# Substitutions in a nanobody designed against a DinB family protein

The target was a DinB family protein from Armatimonadota, and the sequence used may represent a single domain of it. The binding site lay on a mostly helical surface, where exposed hydrophobic side chains sat among charged ones. All structures and binding effects were predicted rather than measured, and they may be mistaken.

Target sequence: MLETYLDLLEMDYFEIGEAFKGLSDENVWKRPADSLLSVGEIAGHICYWEASRLAGGGGNLDGHAATDTDACRVSSPLIDSRFAYFPNTLATSPSEEHLAMTASDVFRELMRVHTESVAAFRESNPDLDSRAAGWPEDVTHKEKLKYLIFHVAYHTGQIYTARHLLGEKTVDN

Starting nanobody (VHH): EVQLVESGGGLVQAGGSLRLSCVASGITIGNHYMAWYRQPPGNERDWVATIIGSYKRYADSVKGRFTVSRDNAKNTLYLQMNSLEPEDTATYYCWDAVYDIWGQGTLVTVSS

Residues are numbered sequentially along each chain, not by an antibody scheme. Each mutant was made from, and compared with, the best design up to that point, called the parent. Substitutions always refer to the nanobody.

## The surface around target Phe14 and Met111

The I52F mutant was predicted to bind far worse than the starting design. In the parent, Ile52 of CDR2 lay against target Glu10, Tyr13 and Phe14. The mutant had no reliable binding pose, which suggested that the larger ring was hard to accommodate in this setting.

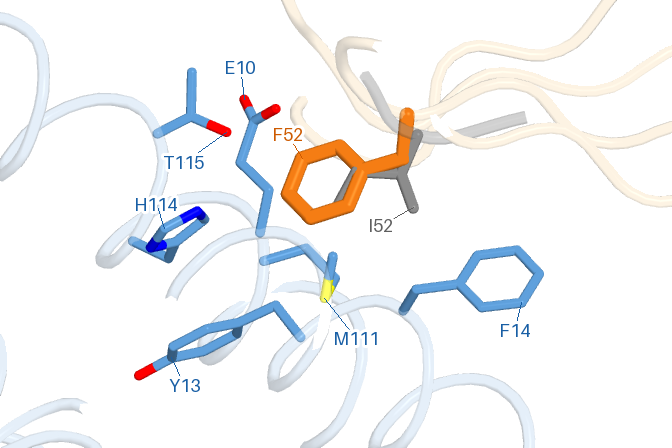
I52F near target Glu10, Tyr13, Phe14 and Met111, with the old side chain gray, the new one orange and target residues blue. These views use one predicted model apiece and draw its polar contacts as dashes; the description keeps to bonds found in a majority of the models.

A97Q, in CDR3, also scored far below the parent. The small Ala97 had rested on target Met111, and the glutamine mutant could not be placed with confidence. A longer, polar side chain may have fitted poorly there with the rest of the interface unchanged.

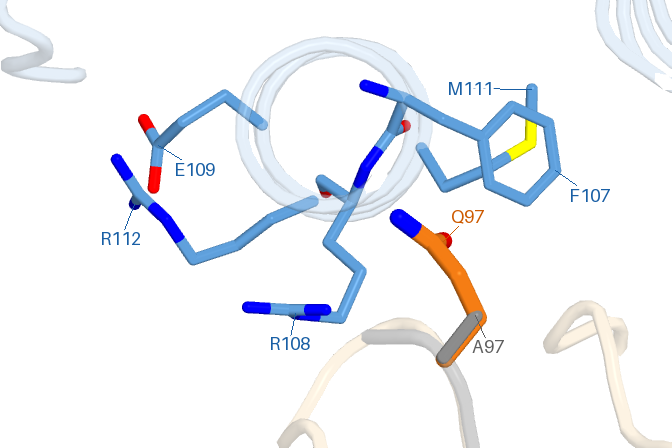
A97Q laid onto the parent's pose, near target Phe107, Arg108 and Met111.

Y33L/R57K was expected to be a much weaker binder. Tyr33 of CDR1 had covered target Gly17, Phe107 and Met111, while Arg57 of CDR2 had lain against Phe14 and formed a salt bridge with Glu18. The mutant gave up both an aromatic ring and a guanidinium group, and its uncertain pose did not show which mattered more.

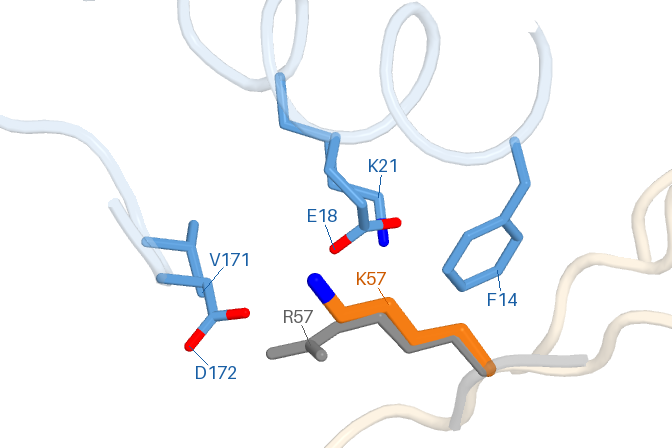
R57K laid onto the parent's pose, near target Phe14, Glu18 and Lys21.

N31A/K56A was predicted to bind worse. Asn31 of CDR1 had only grazed target Glu10, and Lys56 of CDR2 had only grazed Phe14. Such marginal contacts did not explain why the mutant lacked a dependable pose.

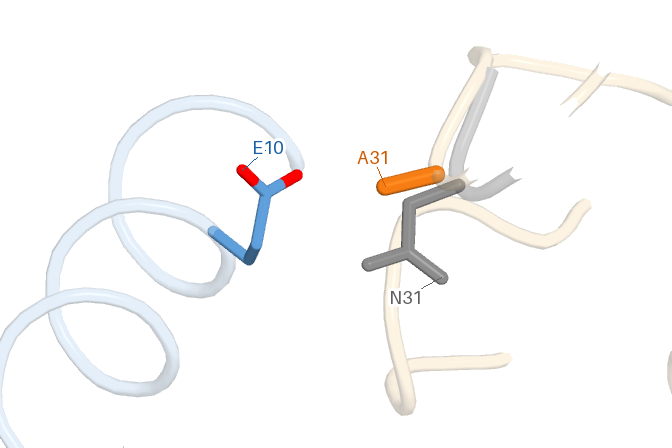
N31A beside target Glu10.

I52S/D100T scored below the parent, with no well-defined complex. Serine offered less hydrophobic surface than Ile52 to target Tyr13 and Phe14, and threonine could not reproduce the salt bridge between Asp100 of CDR3 and target Arg108. Either loss could have contributed.

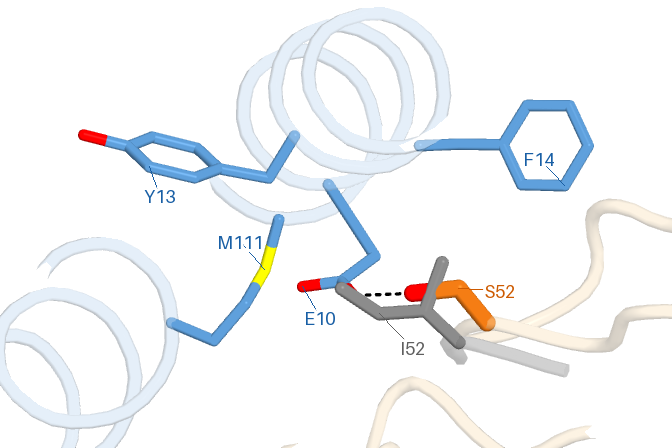
I52S near target Glu10, Tyr13, Phe14 and Met111.

R57L alone gave what was expected to be a much weaker binder, again of uncertain placement. Leucine could in principle still pack against target Phe14, but could not pair with Glu18. The site therefore seemed to suit arginine's reach and charge, even with target Lys21 nearby.

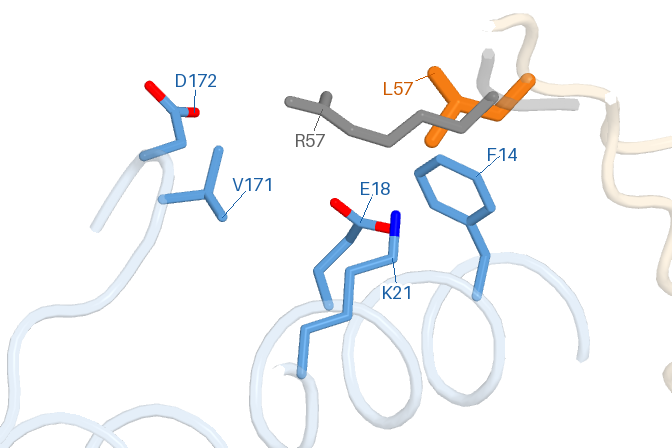
R57L near target Phe14, Glu18 and Lys21.

Y33S/Y55M was predicted to bind far worse and yielded no credible pose. Tyr55 of CDR2 had hydrogen-bonded to the side chain and backbone of target Asp7 and packed against Glu10, Met11 and Phe14. Methionine lacked its hydroxyl, and serine could not cover the surface beneath Tyr33. The two effects were not separated.

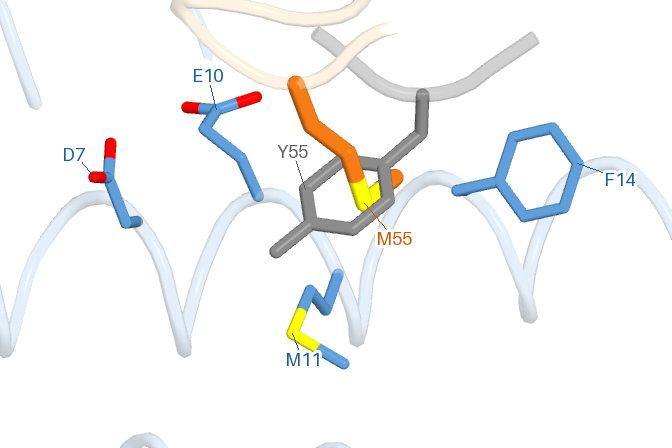
Y55M near target Asp7, Glu10, Met11 and Phe14.

A97F/V98F scored far below the parent. These CDR3 residues had met one target helix, Ala97 at Met111 and Val98 at Arg112 and Thr115. No trustworthy pose emerged, possibly because two adjacent rings crowded that helix.

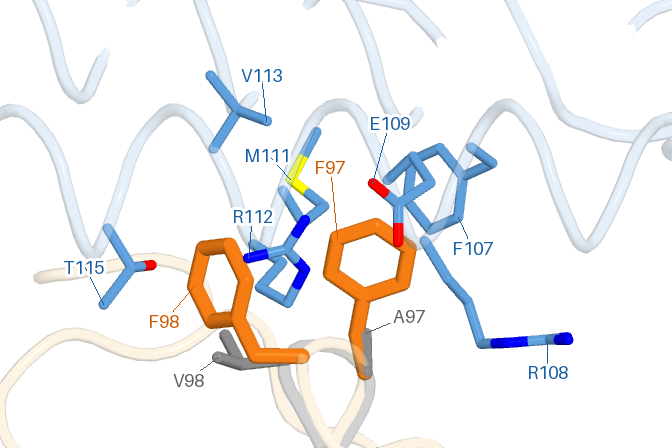
A97F/V98F laid onto the parent's pose, near target Phe107, Met111, Arg112 and Thr115.

## CDR1 and the CDR2 and CDR3 contacts

G30S was predicted to bind better and became the parent. Neither glycine nor serine at this CDR1 position touched the target consistently, and Ile52 lost its contact with target Tyr13, so the contacts did not account for the gain. Serine may have restricted the loop's flexibility.

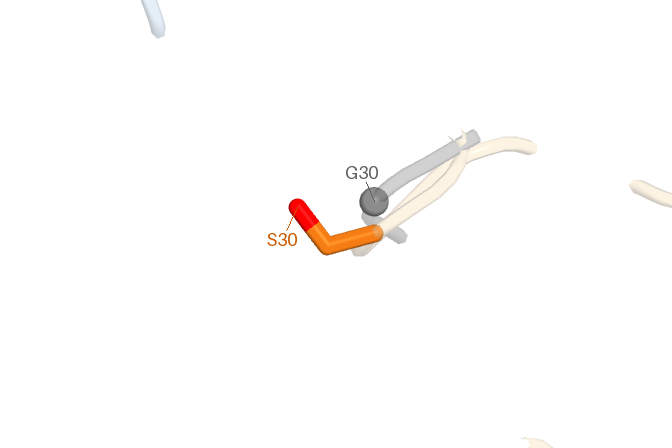
G30S, with no target residue close enough to be drawn.

On this background, I52F/A97Q/Y99D was expected to be a stronger binder and was carried forward. The pose shifted. Where Ile52 had met only target Phe14, Phe52 contacted Glu10, Tyr13, Phe14 and Met111. Ala97 had merely brushed target Phe107 and Arg108, whereas Gln97 packed against Phe107 and hydrogen-bonded to Lys21 and the Gly17 backbone. In CDR3, Tyr99 had touched target Arg112 and hydrogen-bonded to Glu116, but Asp99 only skimmed Arg108.

Elsewhere, Tyr33 left target Met111, settled against Phe14 and gained hydrogen bonds to the backbones of Phe14 and Glu18. His32 lost contact with target Thr115, and Arg57 lost its salt bridge with Glu18. Since I52F and A97Q had each scored far below the starting design, their value apparently depended on context, perhaps the shifted pose. No single substitution could be credited.

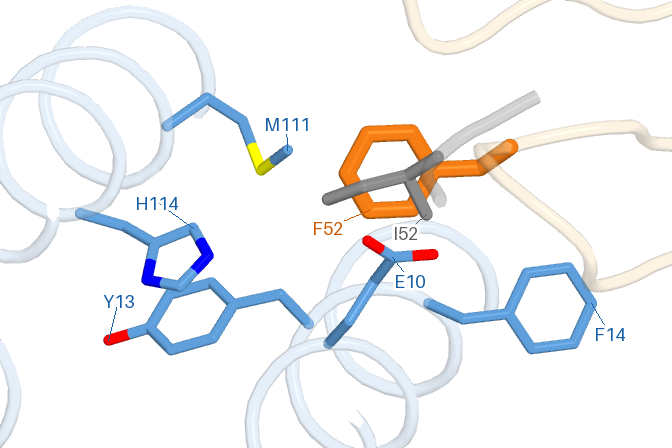
I52F near target Glu10, Tyr13, Phe14 and Met111.

D100E scored far below this new parent. Asp100 now lay against target Ser104, and glutamate kept that contact and added a hydrogen bond to it. Tyr33 gained packing against target Glu18, and Arg57 regained its salt bridge there. However, the hydrogen bonds from Tyr33 to the Phe14 backbone and from Gln97 to Lys21 disappeared, as did the packing of nanobody Thr50 against Lys21. The longer side chain may have disturbed central contacts worth more than those it added.

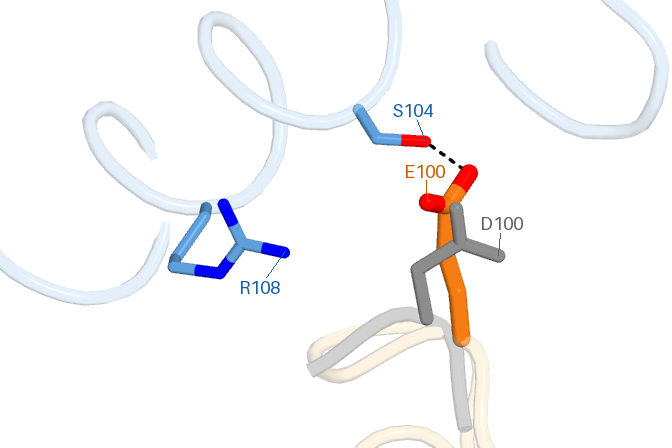
D100E near target Ser104 and Arg108.

F52D/Y55W/D99L was predicted to bind far worse, and its position on the target was unresolved. Aspartate replaced the Phe52 ring with a negative charge near target Glu10, and tryptophan removed the hydroxyl of Tyr55 beside Asp7. Both were plausible costs, whereas Asp99 had little contact to lose.

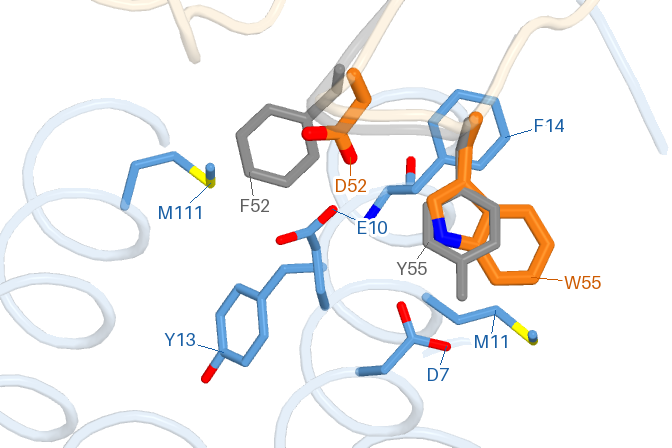
F52D/Y55W laid onto the parent's pose, near target Asp7, Glu10, Tyr13 and Phe14.

H32M/K56T scored above the parent and replaced it. Neither His32 nor Met32 of CDR1 made a persistent target contact, and Thr56, like Lys56, only grazed target Phe14. The contacts at these positions left the improvement unexplained.

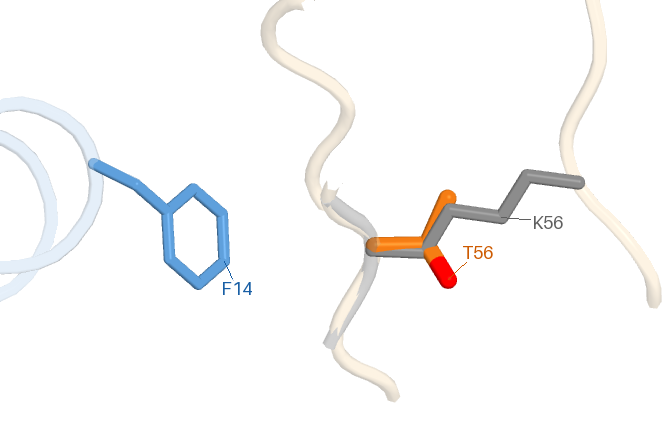
K56T beside target Phe14.

## The helix bearing target Asp7 to Glu18

Y33K/Y55W/D99E was expected to be a much weaker binder and had no reliable pose. Tyr33 had packed against target Phe14, Gly17 and Phe107 while hydrogen-bonding to Glu18 and the Phe14 backbone, a combination that flexible lysine was unlikely to reproduce. Tryptophan may also have broken the bond from Tyr55 to the target's Asp7 backbone. The lengthening of the peripheral Asp99 could not be assessed separately.

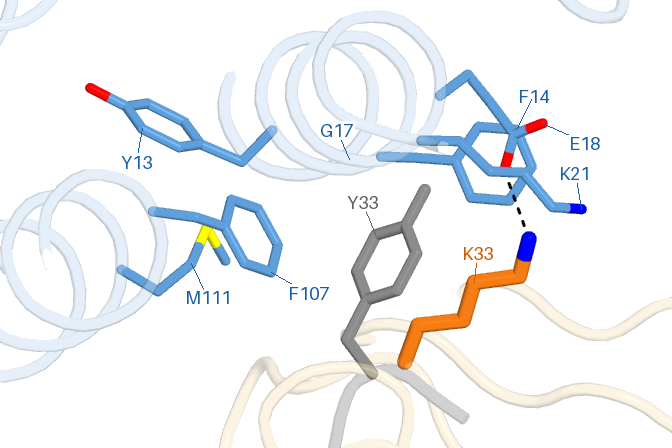
Y33K near target Phe14, Gly17, Glu18 and Phe107.

F52H/Y55L scored far below the parent. His52 hydrogen-bonded to target Glu10 and still touched Phe14, but lacked the contacts of Phe52 with Tyr13 and Met111. Leu55 retained target Met11 and Phe14 but lost Glu10 and the bond to the Asp7 backbone. The new hydrogen bond apparently did not offset these combined losses.

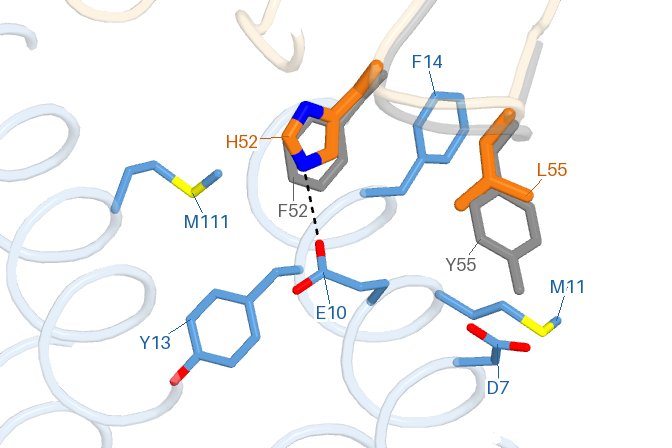
F52H/Y55L near target Asp7, Glu10, Met11, Tyr13, Phe14 and Met111.

Y55K/V98L/D100T was predicted to bind far worse, without a settled pose. Lysine removed the Tyr55 ring from target Met11 and Phe14. Val98 had packed against target Arg108 and Met111, with a backbone hydrogen bond to Arg108, and Asp100 had touched Ser104. Disruption on either helix could have been responsible.

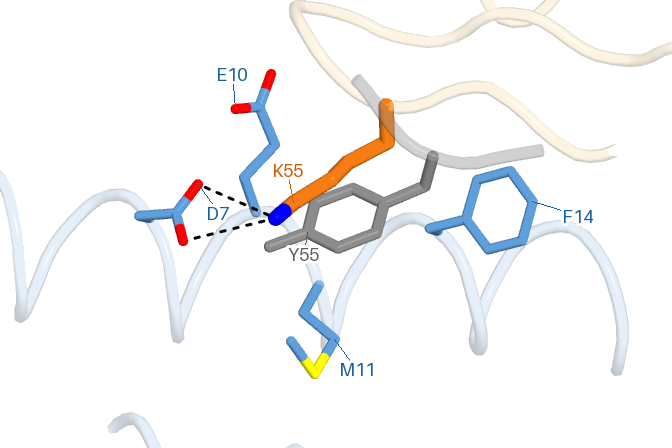
Y55K near target Asp7, Glu10, Met11 and Phe14.

## The interface as a whole

The best design was the H32M/K56T mutant, which carried G30S/H32M/I52F/K56T/A97Q/Y99D in all. It was predicted to bind far better than the starting nanobody, and its interface was modelled with confidence.

Final sequence: EVQLVESGGGLVQAGGSLRLSCVASGITISNMYMAWYRQPPGNERDWVATIFGSYTRYADSVKGRFTVSRDNAKNTLYLQMNSLEPEDTATYYCWDQVDDIWGQGTLVTVSS

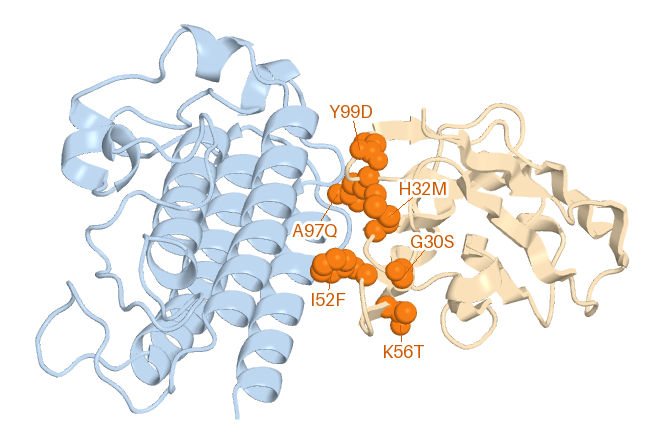
The final complex, with the target pale blue, the nanobody pale orange and side chains that differ from the start as orange spheres.

The predictions favored aromatic side chains around target Phe14: tyrosines at nanobody positions 33 and 55 that both packed and hydrogen-bonded to the helix backbone, and Phe52 reaching Tyr13 and Met111. Every mutant that replaced either tyrosine scored far below its parent, although each carried other substitutions. Phe52 and Gln97 were favored only together, alongside Ser30 and Asp99.

Polar groups suited the charged rim. Nanobody Thr50 hydrogen-bonded to target Glu18 and Lys21, Gln97 to Lys21, and Arg57 formed salt bridges with Glu15 and Asp172. Framework Trp47 covered target Lys21 and Val171. Along the other helix, the compact Val98 and Asp100 were preferred against target Arg108, Met111 and Ser104.

The predictions argued against replacing the tyrosines or Arg57, placing small or polar residues at position 52, putting paired rings at 97 and 98, or lengthening Asp100. They did not favor an extra hydrogen bond that came at the expense of the contacts around target Phe14 and Lys21.